# A minibinder for ferrous iron transport protein A

Target, ferrous iron transport protein A from Actinomycetes: MTTLAQAPLHTPLTVVADTRDGVVGRRLAMLGIRRGATLSVVSTSSGGGRVVSVAGSRIALGRDALTAVSVEEAGA

Starting binder, 90 residues: PTLRERIFEAIDEFARELFASPKLTNALKNADSEEAKLRVGQEYIRVLERIFKRRGLTGVTFTPRVDDAGNLVIVIKKDGEVVLLFVVLS

Here is the predicted structure of the unmutated complex.
């Protein structure tokens, strides 16, 4: 188990827990980032942000959002 | 590469520029109303337009929206059709 901030790039990931922060959790859930969702990190930057691909969309997530999302490699 | 792949590459370039800029990331973090978020969206769109022009991606338009959960969404259209929703959550 890790977070999106530390997860490997270009690897299918599964969200393993709902985000505990209610406001951030609702915003992430609106975007499809909720327990059981499959996503991948498709790019990263020196500033700590990452872009994720979920359901065919691109979502640029800052460091706080990335650390709020717990994931595991899909099929682990 | 397909048109969609070229758009994805341009979006990834924007994200790298965004997250390398405390000015751009703090602007969104400090936007405490829908109107303020839409103004940040326009600023982001100016950067997106520069990147897309340099990459030769023509016929592409950008519209900022705020969804029901308060996320800044940039609607990306090619020749009047929505091709991608790009979201920033900083």
């Amino acid at each position: 188990m890790t977070t999106l901030a530390q997860a490997p790039l270009h690897t299918p990931l599964t969200v393993v827990a709902d985000t505990r922060d209610g406001v951030v959790g609702r915003r992430l859930a609106m975007l499809g980032i909720r327990r059981g969702a499959t996503l991948s990190v498709v790019s990263t930057s020196s500033g700590g942000g990452r872009v994720v691909s979920v359901a065919g969309s691109r979502i640029a997530l800052g460091r706080d959002a990335l650390t709020a999302v717990s994931v595991e490699e899909a099929g682990a | 590469p397909t048109l969609r792949e070229r758009i994805f590459e341009a979006i990834d370039e924007f994200a790298r520029e965004l997250f390398a800029s405390p000015k751009l990331t703090n602007a969104l973090k400090n936007a405490d109303s829908e109107e303020a978020k839409l103004r940040v969206g326009q600023e982001y769109i100016r950067v997106l337009e520069r990147i897309f022009k340099r990459r030769g991606l023509t016929g592409v338009t950008f519209t900022p929206r705020v969804d029901d959960a308060g996320n800044l969404v940039i609607v990306i259209k090619k020749d009047g059709e929505v091709v991608l929703l790009f979201v920033v959550l900083s």

The site centers on a target strand, R58 to L61, which pairs with the binder's third strand. On one side, the target's S43, S45 and G49 meet the binder's first helix. On the other, a target helix presents R27, L28, M30 and L31. All structures and changes in binding described here are computed, not measured. Each variant is made from, and compared with, the parent sequence, meaning the best design so far.

1. R4E, in the binder's first helix, leaves predicted affinity essentially unchanged. The arginine only grazes target G56, and the glutamate finds no lasting partner, which suggests that charge matters little at this fringe of the site. The starting binder remains the parent sequence.

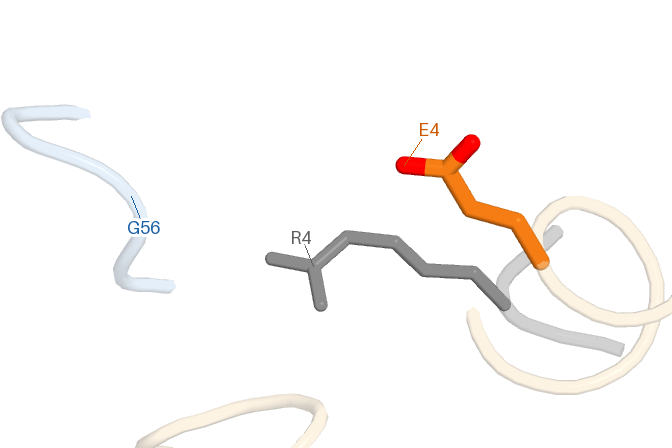
R4E near target G56, with the old side chain in gray, the new one in orange and the target in blue. The close-ups each come from a single predicted structure, whose polar contacts are dashed; the description keeps to bonds found in a majority of the models.

2. With F19L, further along that helix, predicted affinity rises. Phenylalanine lies against target G49, A60, L61 and G62, whereas leucine keeps G49 and A60 and trades the others for S45 and R50. Binder I11 and A15 also gain contact with target R58 and V51, respectively, so the smaller hydrophobic group may help the helix settle. F19L is carried forward.

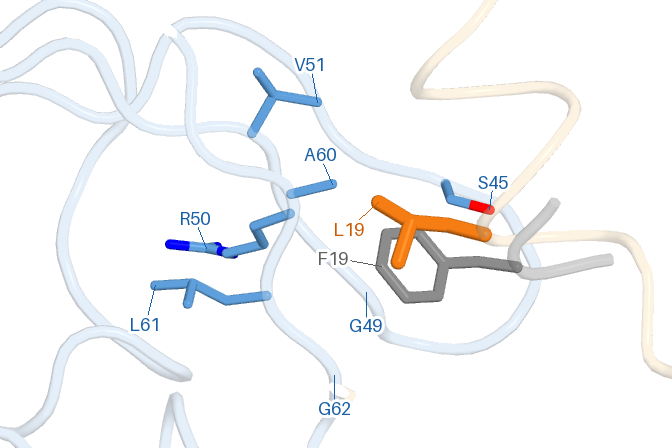
F19L among target S45, G49, R50 and A60 to G62.

3. The loop mutation A69V makes no appreciable difference to predicted affinity and is not kept. Either residue rests against target R27 and M30 and hydrogen-bonds to R27 through its backbone. The added methyl groups reach nothing new.

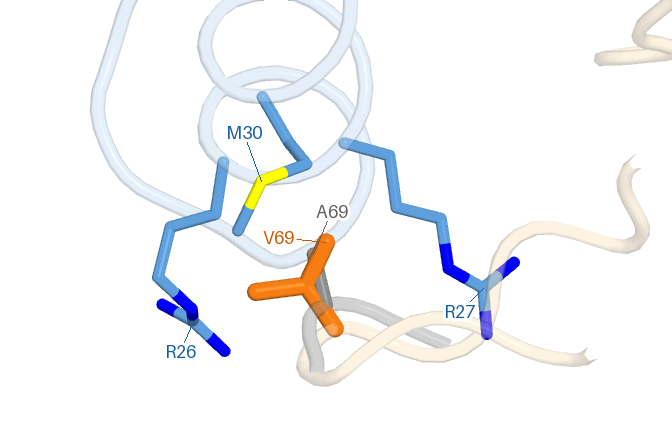
A69V beside target R26, R27 and M30.

4. K37Q in the third helix and N71I in the second strand together leave predicted affinity level. K37Q removes a positive charge near target R27. Isoleucine still touches target R27 and L31 but cannot make the asparagine's hydrogen bond to the R27 backbone, and binder residues 84 to 86 lose contacts with target R58. Relief of repulsion may offset these losses. Neither mutation is kept.

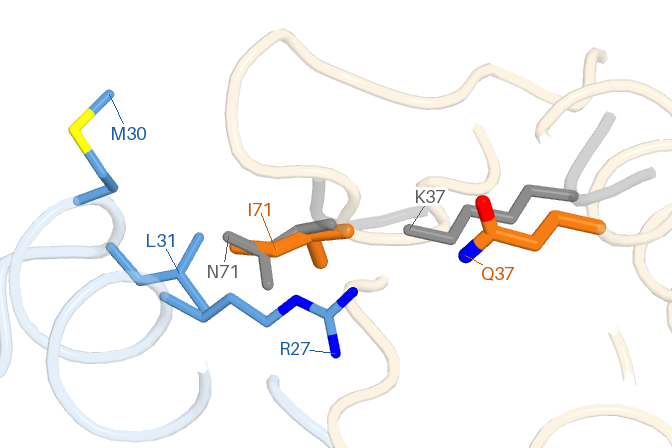
N71I and K37Q with target R27, M30 and L31.

5. When the reversion L19F is paired with L89I in the third strand, predicted affinity falls sharply. Phenylalanine resumes its earlier contacts, and the backbone of binder R16 loses its hydrogen bond to target S45. Isoleucine preserves the strand pairing, gaining target L31 and losing A65. Variant 2 casts suspicion on the reversion, but the effects are not separated here.

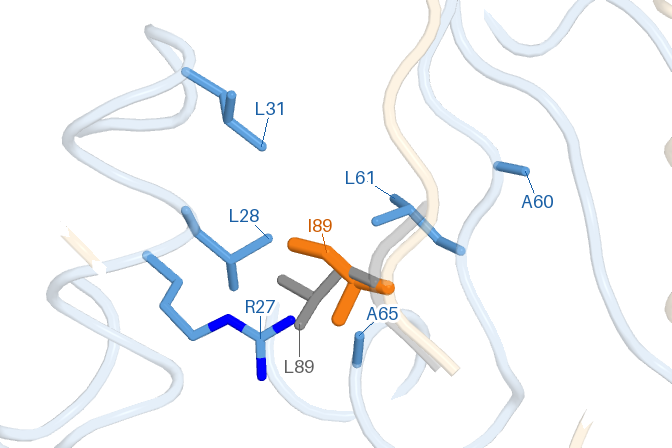
L89I among target R27, L28, L31, L61 and A65.

6. E17R in the first helix, together with L85H in the third strand, is expected to enhance affinity. The contacts do not explain why. Position 17 has no stable partner on the target before or after, and histidine makes the same backbone hydrogen bond with target R58 as leucine. Both mutations enter the parent sequence, and neither can be credited alone.

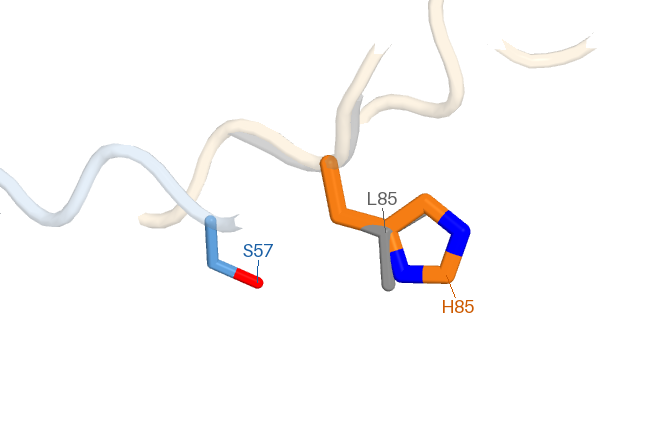
L85H next to target S57.

7. Combining D68M in the loop with N71P lowers predicted affinity greatly. Methionine gives up the aspartate's faint contact with target M30. Proline loses the asparagine's hydrogen bonds to target R27 and its packing against R27 and L31. Lacking a backbone NH, proline also tends to disrupt strands, making it the likelier cause, though it is not tested alone.

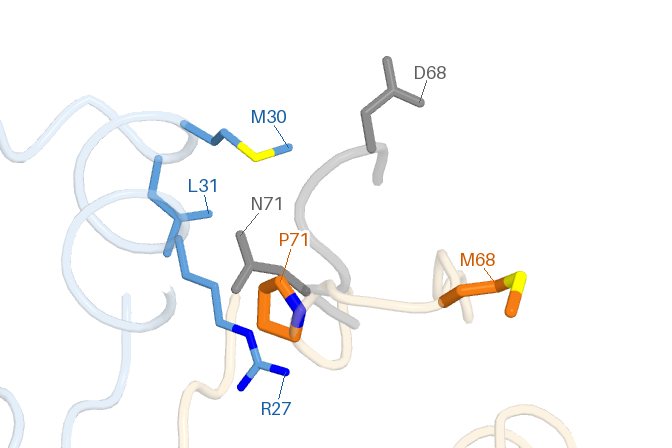
N71P and D68M near target R27, M30 and L31.

8. L19F with the third-strand mutation V87I brings a steep fall in predicted affinity. Isoleucine retains the valine's backbone pairing and its contacts with target L31 and I59. Phenylalanine again shifts away from target S45 and R50, while binder R16 loses its hold on target S43 to S45. The visible losses lie along the helix, but either mutation could contribute.

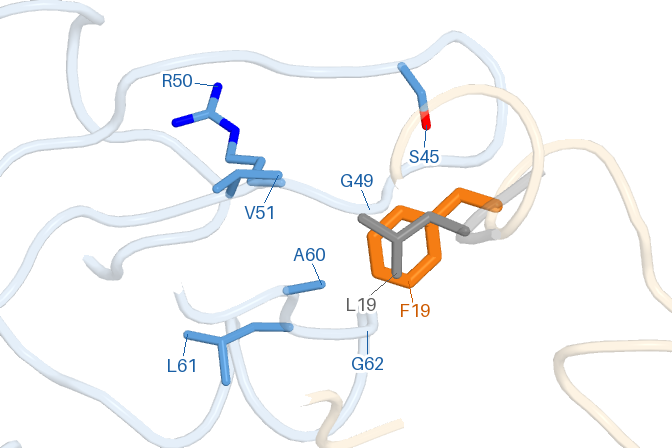
L19F with target S45, G49, R50 and A60 to G62.

9. F8N, in the first helix, raises predicted affinity. Phenylalanine simply leans on target R58, while asparagine keeps that contact and adds a hydrogen bond. Binder D12 also gains packing against target S43 and R58. A small hydrogen-bond acceptor appears to suit the arginine's guanidinium group better than the ring does. F8N joins the parent sequence.

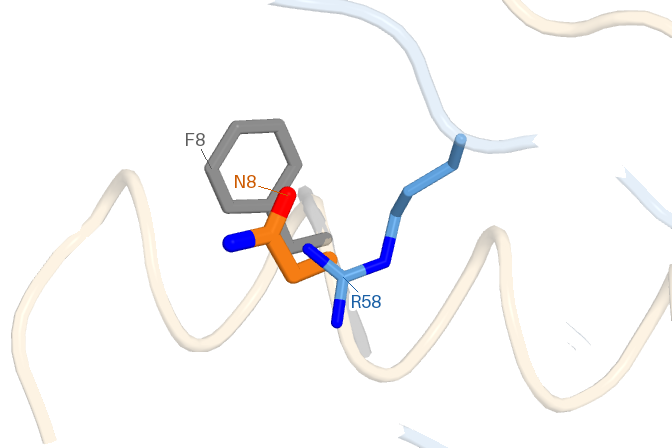
F8N beside target R58.

10. The adjacent strand mutations F86K and V87I are expected to reduce affinity greatly. Lysine loses the ring's packing against target R58 and A60, although its backbone bonds to R58. Isoleucine merely brushes target A60, without the valine's backbone pairing or contacts with target L31 and I59. The strand seems to slip, perhaps in part because lysine brings a like charge toward R58.

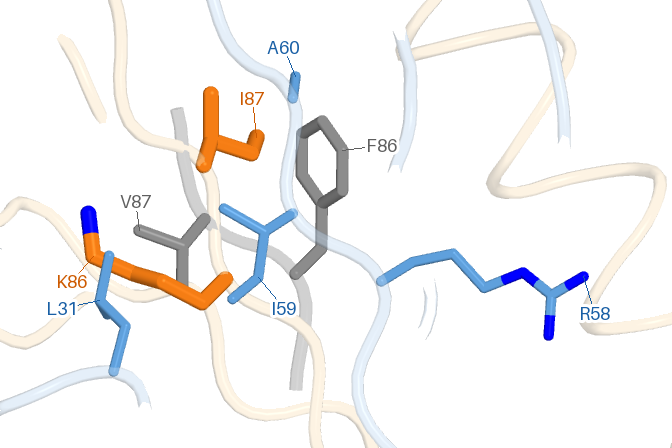
V87I and F86K with target L31, R58, I59 and A60.

11. With F86N alone, predicted affinity falls. Asparagine makes backbone hydrogen bonds with target R58 and A60 and touches target L31, a role that belongs to binder V87 in the parent sequence. Binder N8 also loses its hydrogen bond to R58. The ring, lying over R58 and A60, may help hold the strand in register.

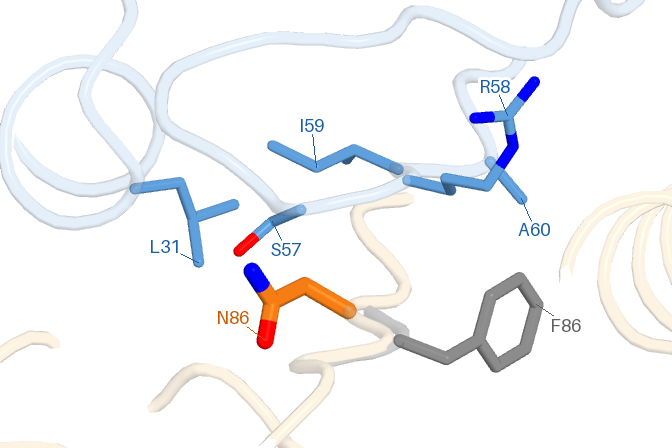
F86N near target L31 and S57 to A60.

12. D68F plus L89I leaves predicted affinity about where it is. Phenylalanine makes fuller contact with target M30 than aspartate does. Isoleucine keeps the leucine's backbone bonds and contacts with target R27, L28 and L61, and adds L31. The extra hydrophobic contact brings no net benefit, so the parent sequence stands.

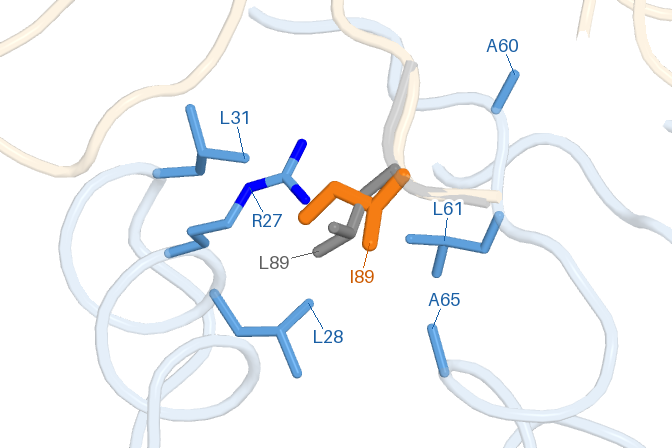
L89I with target R27, L28, L31, A60 and L61.

13. For D12W in the first helix combined with H85S, predicted affinity drops steeply. In the parent sequence, D12 forms a salt bridge with target R58, while H85 lies against target S57 and pairs with the backbone of G56 and R58. Neither new residue can be placed reliably. Tryptophan cannot form the salt bridge, but that explanation remains tentative.

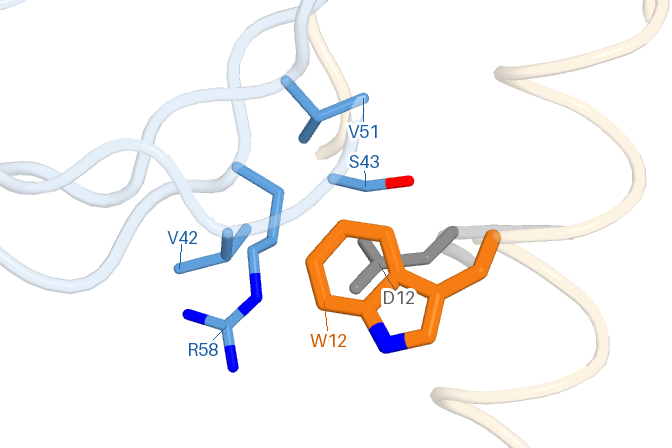
D12W among target V42, S43, V51 and R58.

14. N71R on its own is expected to reduce affinity substantially. Arginine still touches target R27 and L31 and bonds to the R27 backbone, but the hydrogen bond to that residue's side chain disappears. Binder D67 and A69 also lose contact with target M30 and R27, respectively. A long, positive side chain probably sits poorly beside the target's arginine.

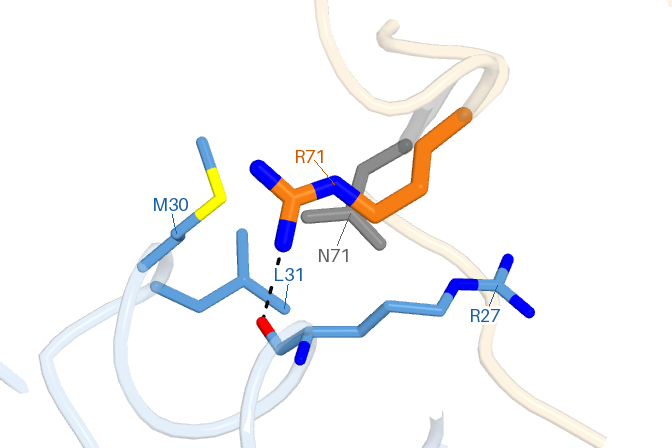
N71R beside target R27, M30 and L31.

15. L19T causes a large fall in predicted affinity. Threonine gains a hydrogen bond to target S45 but forfeits the leucine's packing across target S45, G49, R50 and A60, and binder R16 loses its bonds to target S43 and S45. A short polar group apparently cannot replace hydrophobic coverage of this patch.

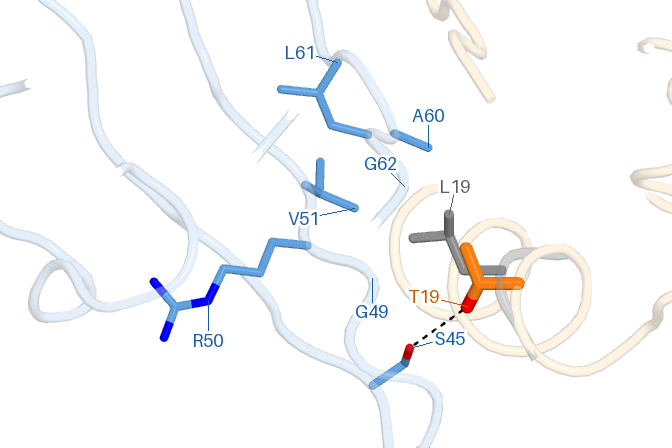
L19T near target S45, G49, R50 and A60.

16. After N8D, predicted affinity holds steady. Aspartate stays against target R58 and replaces the hydrogen bond with a salt bridge. A small polar partner seems sufficient, with or without charge, and the parent sequence keeps N8.

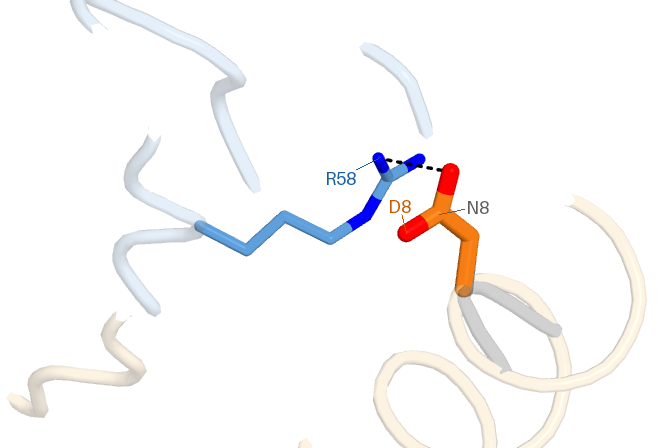
N8D next to target R58.

17. L19F, now with E43R in the third helix, has little effect on predicted affinity. Phenylalanine again exchanges target S45 and R50 for L61 and G62, while binder position 43 engages the target in neither form. The contacts do not explain the contrast with variants 5 and 8, and the ring's cost may depend on the surrounding sequence. Neither mutation is adopted.

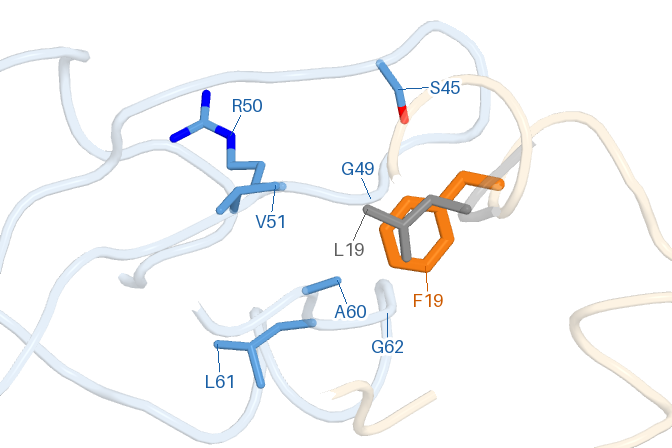
L19F among target S45, G49, R50 and A60 to G62.

18. L89A lowers predicted affinity sharply. Alanine retains the backbone hydrogen bond with target A60 but loses the bond with G62 and the leucine's contacts with target R27, L28 and L61. A larger aliphatic side chain probably anchors this end of the strand against the target helix.

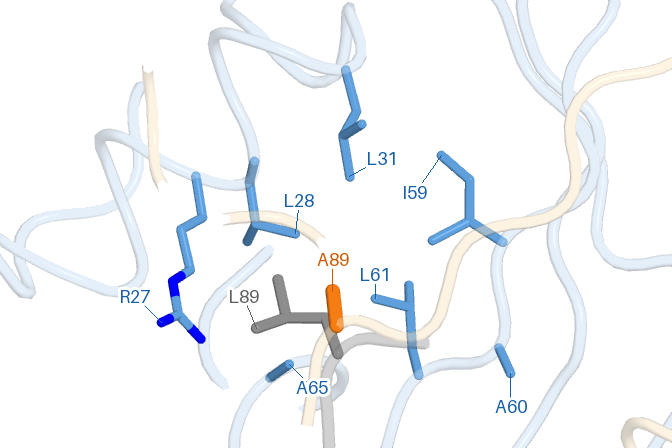
L89A with target R27, L28, A60 and L61.

The best design is variant 9, which carries F8N, E17R, F19L and L85H and has a predicted affinity far above that of the starting binder.

Final sequence: PTLRERINEAIDEFARRLLASPKLTNALKNADSEEAKLRVGQEYIRVLERIFKRRGLTGVTFTPRVDDAGNLVIVIKKDGEVVLHFVVLS

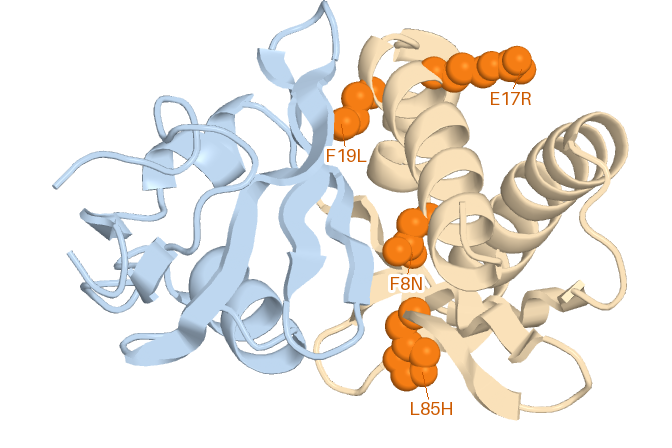
The final complex, with the target in pale blue, the binder in pale orange and the side chains changed from the start as orange spheres.

Against this target, the predictions favor a binder strand that pairs with the target backbone from G56 to G62 and supports that pairing with hydrophobic side chains. Binder F86 covers target R58 and A60, V87 meets target L31 and I59, and L89 reaches target R27, L28 and L61. Asparagine at 86 and alanine at 89 are each unfavorable. Isoleucine is tolerated at 89 in one combination, while at 87 it appears only in unfavorable pairs. H85 and R17 are supported only jointly.

Along the binder's first helix, the predictions favor small polar partners for target R58: asparagine or aspartate at position 8, alongside the salt bridge from D12. Position 19 does best with leucine, as phenylalanine is unreliable and threonine is costly. At binder position 71, asparagine suits target R27 and isoleucine is tolerated together with K37Q, but arginine, and probably proline, should be avoided. Extra bulk at loop positions 68 and 69 offers no predicted gain in the variants tried.